The target is a BrnT family toxin from Spirochaetales, possibly a single domain of it: MEFEWDDNKDFINTVKHGISFVETKMVFVDPLRVDIFDREHSDGEERWKVFGFAGGVLIVVSCTMDGNVIRIIFARKLTKKETEAYYYGYY

The starting design is a 92-residue minibinder: LEREFARRVLAQLLAEYPGDPAAAAYAEPASALLVEIRMDEFYRTGMSPDAFVAMVVAEARIDLRGYAERRRILRPVARRRYGPERGDELIP

Predicted structure:
């Protein structure tokens, strides 16, 4: 499993959301992560929203998956409504 | 050195979760990845190896506690929706 990202987007995400892209890797080893295919944004590439735990909080990671490569696009903490969906809507 | 740190972190976490195969299965990749994530901080700050391991263990404990709490909440939900056997497979 390999990860890649745009360094400028990583910087922006860290400033805006307090989450660096290297830290988002923790979500992908989380046994309780939820992967949701992002059909609306999947145009020529498979786009996914991945929900899981990193650094003591639930986050959502927007990424593409192409073979063994995961490209991180952005990440942020879940809202209260999204947290409720995580526990009661996806399982 | 990175592998040695990961091994030390994992050993300490496994001692704290005896007889819990699900926690152990998560602790292994979590230890390796957290050490990888924090190696830059080790080199940048010049902290001792012992201090670095302690810091990463503290961080990993948060994730392991969060895993245990999520499992406690999710298992009844999954068991109700899919039955006990399938629910337990989905929430390891």
């Amino acid at each position: 499993m390999e990860f890649e990202w745009d360094d400028n987007k990583d910087f922006i995400n860290t400033v805006k959301h307090g989450i660096s892209f290297v830290e988002t890797k923790m979500v992908f080893v989380d046994p309780l992560r939820v992967d949701i295919f992002d059909r609306e944004h999947s145009d020529g590439e498979e786009r996914w929203k991945v929900f899981g735990f990193a650094g003591g909080v639930l986050i959502v990671v927007s990424c593409t998956m192409d073979g063994n490569v995961i490209r991180i696009i952005f990440a942020r903490k879940l809202t209260k409504k999204e947290t409720e969906a995580y526990y009661y809507g996806y399982y | 050195l990175e592998r040695e740190f990961a091994r030390r972190v994992l050993a300490q976490l496994l001692a704290e979760y005896p007889g819990d195969p699900a926690a152990a299965a998560y602790a292994e990749p979590a230890s390796a990845l957290l050490v990888e994530i924090r190696m830059d901080e080790f080199y940048r700050t010049g902290m001792s190896p012992d201090a670095f391991v302690a810091m990463v263990v503290a961080e990993a404990r948060i994730d392991l506690r969060g895993y245990a709490e999520r499992r406690r909440i999710l298992r009844p939900v999954a068991r109700r929706r899919y039955g006990p056997e399938r629910g337990d497979e989905l929430i390891p």

The site on the target includes a helical stretch from V22 to V29, the loop residues D30, P31 and L32, a patch from F53 to L58, and the tyrosines Y86, Y87, Y88 and Y91. The binder faces it mainly with its second and third helices. All structures and effects on binding are computational predictions, not measurements. Each round alters the parent, the best design so far.

## Round 1: Y26I

Problem: Binder Y26, in helix 2, rests against target V29 and P31. Is there any binding benefit from Y26I?

Solution: None; it is a predicted liability. Isoleucine keeps P31 but loses V29, probably because it lacks the ring's reach.

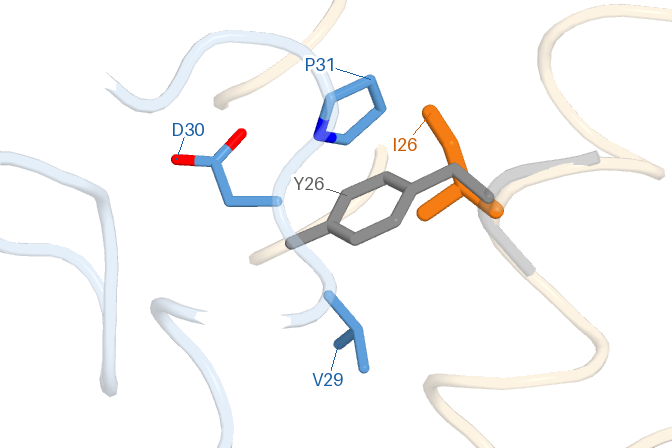
Y26I beside target V29, D30 and P31, with the old side chain gray, the new one orange and target residues blue. Only one of the repeated predictions is pictured each time, with dashes for its possible hydrogen bonds; the discussion ignores those that don't recur across predictions.

## Round 2: A30W and D63K

Problem: Binder A30 (helix 2) grazes target M26, while D63 (helix 3) hydrogen-bonds to the backbone of target G55 and G56. Should I expect A30W with D63K to boost binding?

Solution: No, expect a steep decline. No reliable complex emerges. Added bulk or reversed charge could be responsible.

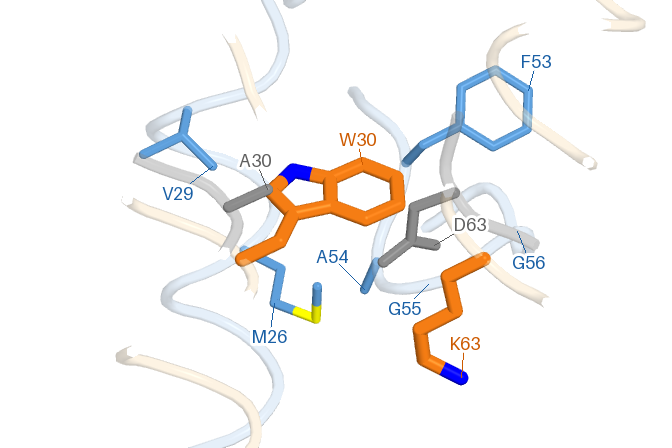
A30W and D63K near target M26, V29 and F53 through G56.

## Round 3: P29S and P92R

Problem: Binder P29 (helix 2) contacts target V29, and terminal P92 brushes target P31 and L32. With P29S and P92R, would the binder hold on more firmly?

Solution: Yes, more firmly by prediction, and both replacements enter the parent. S29 still meets V29, R92 finds no lasting partner, and binder E36 loses its salt bridge to target K25. The contacts do not explain the gain, and neither replacement can be credited alone.

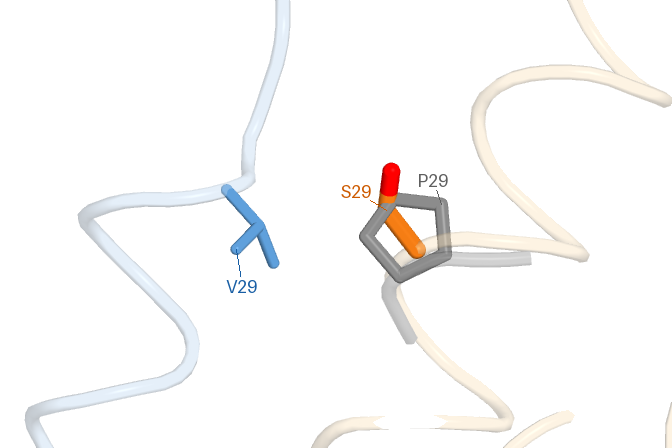
P29S beside target V29.

## Round 4: V77I

Problem: Binder V77, in helix 3, leans on target Y88. Could you say whether the binder attaches better after V77I?

Solution: No, it is predicted to attach far less well. Its placement becomes uncertain, perhaps because there is no room for an extra carbon.

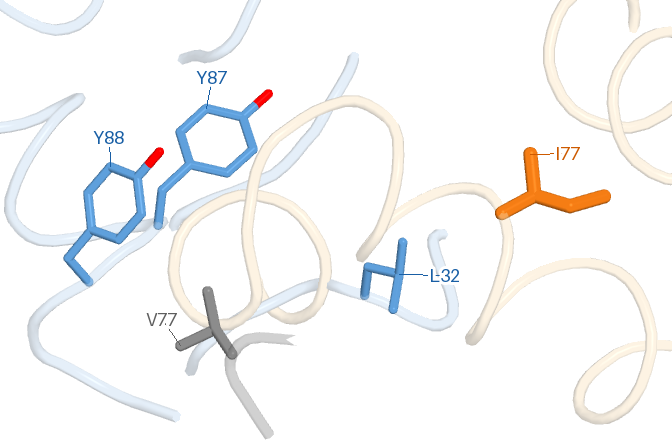
V77I laid onto the parent's pose, near target L32, Y87 and Y88.

## Round 5: L33A and L74F

Problem: Binder L33 (helix 2) touches target K25, M26 and V29; binder L74 (helix 3) touches target L32, Y86, Y87 and Y91. Would binding be better or worse after L33A with L74F?

Solution: Much worse, as modelled. A33 keeps only V29, and binder F74, R81, Y82 and I91 all lose target Y91. New contacts elsewhere with target E23, K25 and M26 do not compensate. Shrinking one leucine while enlarging the other may shift the binder.

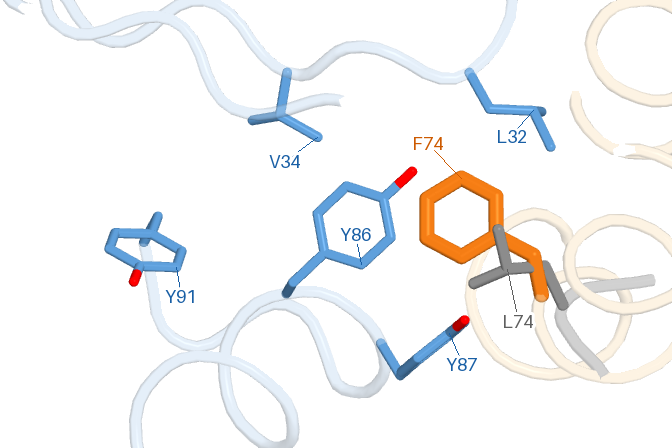
L74F among target L32, V34, Y86, Y87 and Y91.

## Round 6: R70D and V77L

Problem: Binder R70 (helix 3) forms a salt bridge with target D30, hydrogen-bonds to Y86 and lies against L32, F53, Y86 and Y87. Binder V77 meets target Y88. Any benefit from R70D with V77L?

Solution: None; the predicted cost is large, with no dependable pose. Aspartate likely falls short of the aromatic rings and repels D30, though V77L may contribute.

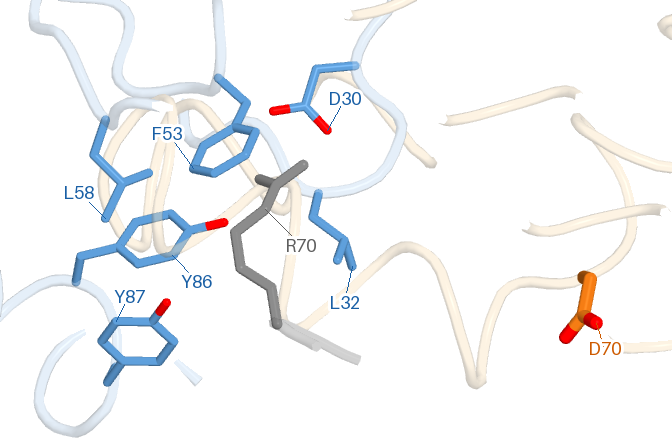
R70D laid onto the parent's pose, among target D30, L32, F53, Y86 and Y87.

## Round 7: R38E and R81Y

Problem: Binder R38 (helix 2) forms a salt bridge with target E23. Binder R81 (helix 3) rests on target Y91 and hydrogen-bonds to its backbone. Should I expect a boost from R38E with R81Y?

Solution: No, expect a sharp drop. The binder cannot be placed with confidence, and this round cannot separate the two effects.

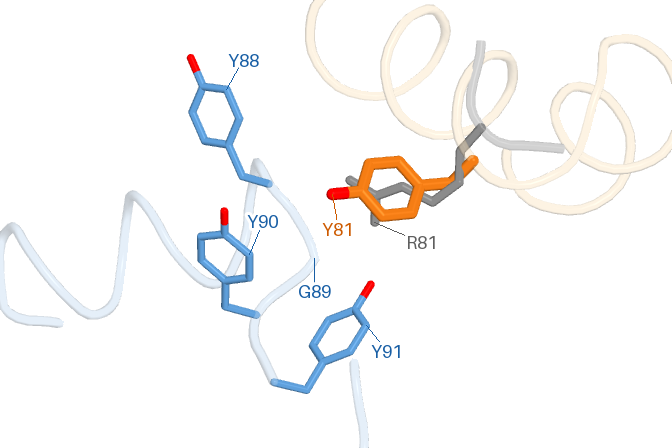
R81Y near target Y88 through Y91.

## Round 8: R38E

Problem: With only R38E, replacing the partner of target E23, would the binder grip more firmly?

Solution: No, the computed grip is far weaker, again without a settled pose. This replacement suffices for a large loss, plausibly because two negative charges now face each other.

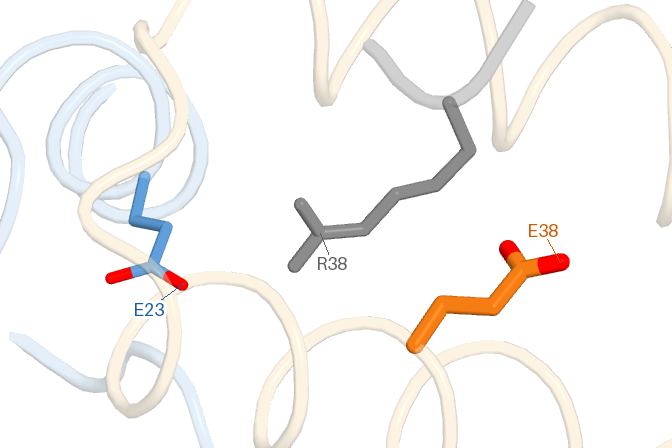
R38E laid onto the parent's pose, opposite target E23.

## Round 9: G66R

Problem: Binder G66, in helix 3, just reaches target F53. Does the binder attach better after G66R?

Solution: No, predicted attachment is much poorer. Arginine lies against F53, but binder Y82 loses target Y91. The long side chain may nudge the helix out of place.

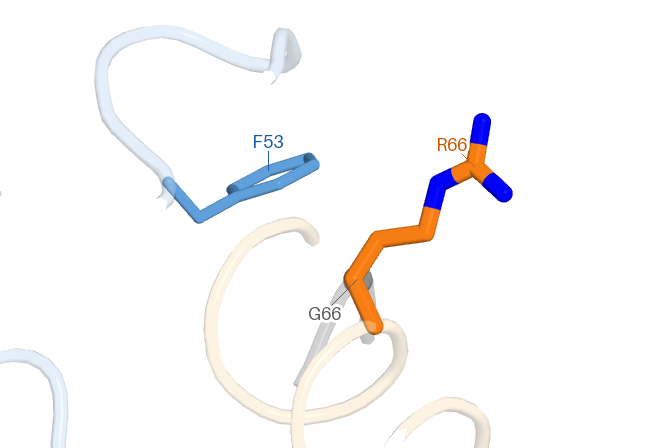
G66R beside target F53.

## Round 10: D63Y

Problem: Binder D63 hydrogen-bonds to the target backbone at G55 and G56. Is binding better or worse after D63Y?

Solution: Better, by prediction, and this becomes the parent. Tyrosine keeps a hydrogen bond to G55 and adds packing against target M26, F53 and A54. Its ring probably buries hydrophobic surface that aspartate leaves open.

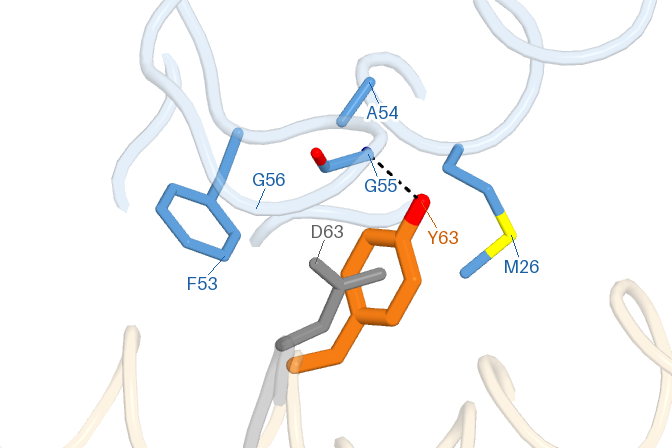
D63Y among target M26 and F53 through G56.

## Round 11: L74Y

Problem: Binder L74 now contacts target L32 and Y87. Does L74Y bring any benefit?

Solution: None; it is a computed setback. Tyrosine keeps both partners, but binder R81 loses target Y91. As with F74 earlier, a ring here may disturb packing farther along the helix.

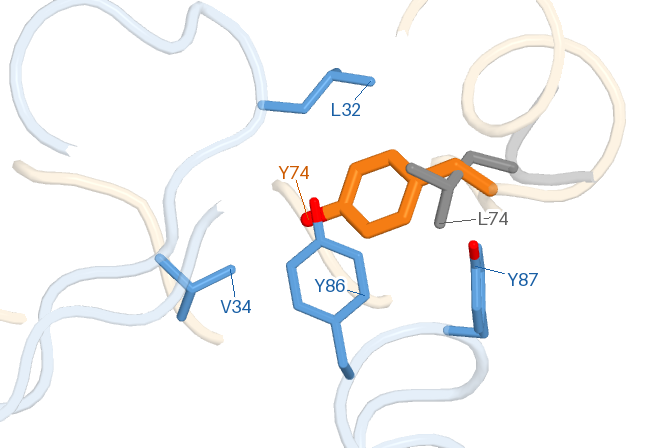
L74Y near target L32, V34, Y86 and Y87.

## Round 12: E36Q

Problem: Binder E36, in helix 2, now only skims target K25. Should I expect E36Q to boost binding?

Solution: No, expect little change, and the parent stays. Glutamine makes no consistent target contact, suggesting that this charge matters little.

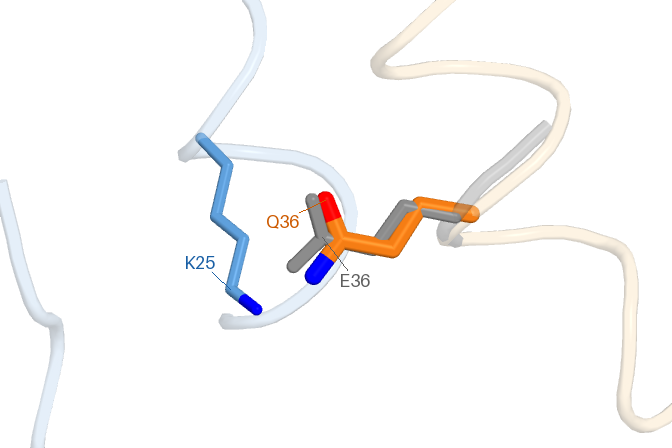
E36Q beside target K25.

## Round 13: R71G

Problem: Binder R71, in helix 3, lightly touches target L32. Would R71G give a firmer hold?

Solution: No, the modelled hold is looser. Glycine also grazes L32, so the contacts offer no explanation; its flexibility may destabilize the helix.

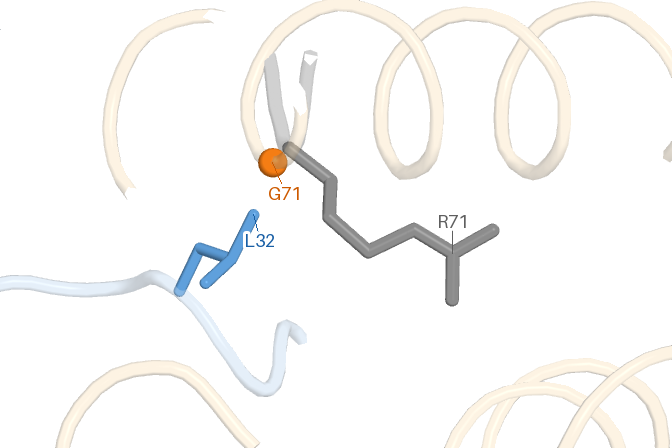
R71G beside target L32.

## Round 14: R38Y and R70E

Problem: Binder R38 now only brushes target E23, while R70 retains its network around target D30 and Y86. Could you say whether attachment improves after R38Y with R70E?

Solution: No, it is predicted to fall greatly, leaving no trustworthy pose. Repulsion between E70 and target D30 is plausible, but R38Y may share the blame.

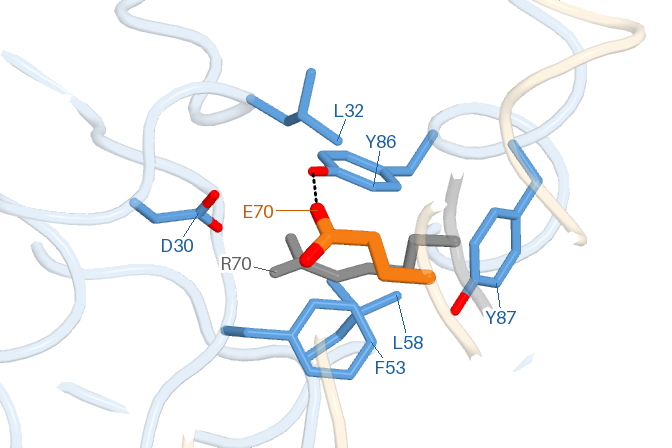
R70E among target D30, L32, F53, Y86 and Y87.

## Round 15: S29E and Y63E

Problem: Binder S29 touches target V29; binder Y63 covers target M26, F53 and A54 and hydrogen-bonds to G55. Is binding better or worse after S29E with Y63E?

Solution: Far worse, as computed. E63 keeps M26 and A54 and bonds to the G55 and G56 backbone, but loses F53. E29 scarcely reaches V29, and binder Y26 loses target V29, D30 and P31. Lost packing probably outweighs the added hydrogen bonding, though either replacement could be the cause.

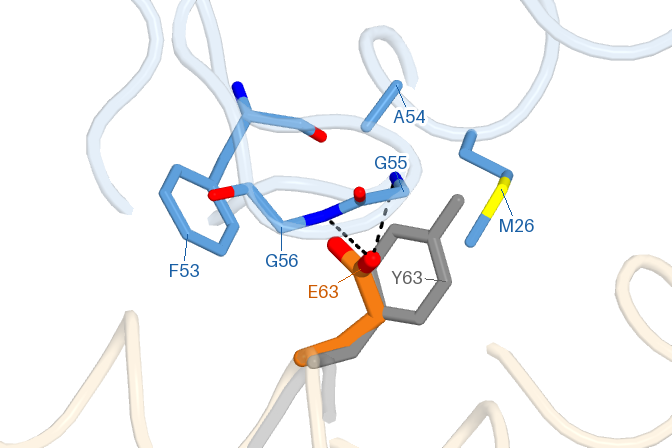
Y63E near target M26 and F53 through G56.

## Round 16: Y63R

Problem: Binder Y63 spans target M26, F53, A54 and G55. Any binding benefit from Y63R?

Solution: None; it is a major predicted liability, with no convincing complex. A flexible, charged side chain seems ill suited to this hydrophobic patch.

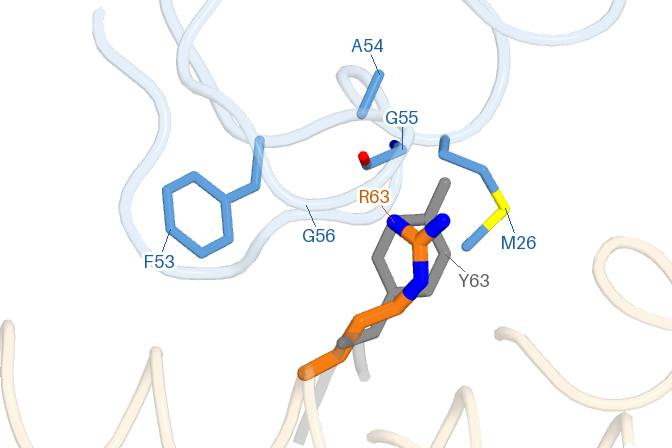
Y63R near target M26 and F53 through G56.

## What the target wants

The best design carries P29S, D63Y and P92R: LEREFARRVLAQLLAEYPGDPAAAAYAESASALLVEIRMDEFYRTGMSPDAFVAMVVAEARIYLRGYAERRRILRPVARRRYGPERGDELIR

It is predicted to bind far better than the starting design, with a confidently modelled interface.

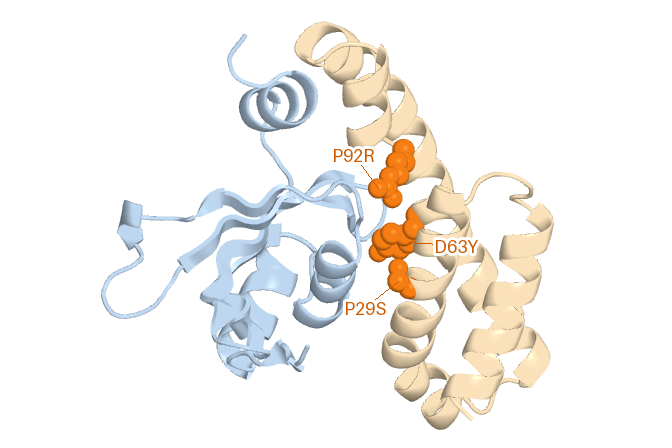
The final complex, with the target pale blue, the binder pale orange and side chains that differ from the start as orange spheres.

On binder helix 2, the predictions favor a hydrophobic face: Y26 over target V29 to P31, and L33, L34 and I37 around target M26. Serine suits position 29, though its gain is shared with P92R, and position 36 accepts glutamate or glutamine.

On helix 3, they favor tyrosine at 63, which combines hydrophobic packing with a hydrogen bond to the target backbone. They also favor keeping R70, which pairs with target D30 amid aromatic rings, although it is never replaced alone. Binder Y67 covers target P31 and L32, aliphatic I73, L74 and V77 line target Y87 and Y88, and binder R81 reaches target Y91.

In the binder, the predictions argue against negative charge at 38, charged side chains at 63, isoleucine at 26, glycine at 71 and extra bulk at 66, 74 or 77. Acidic residues at 70 are probably best avoided too.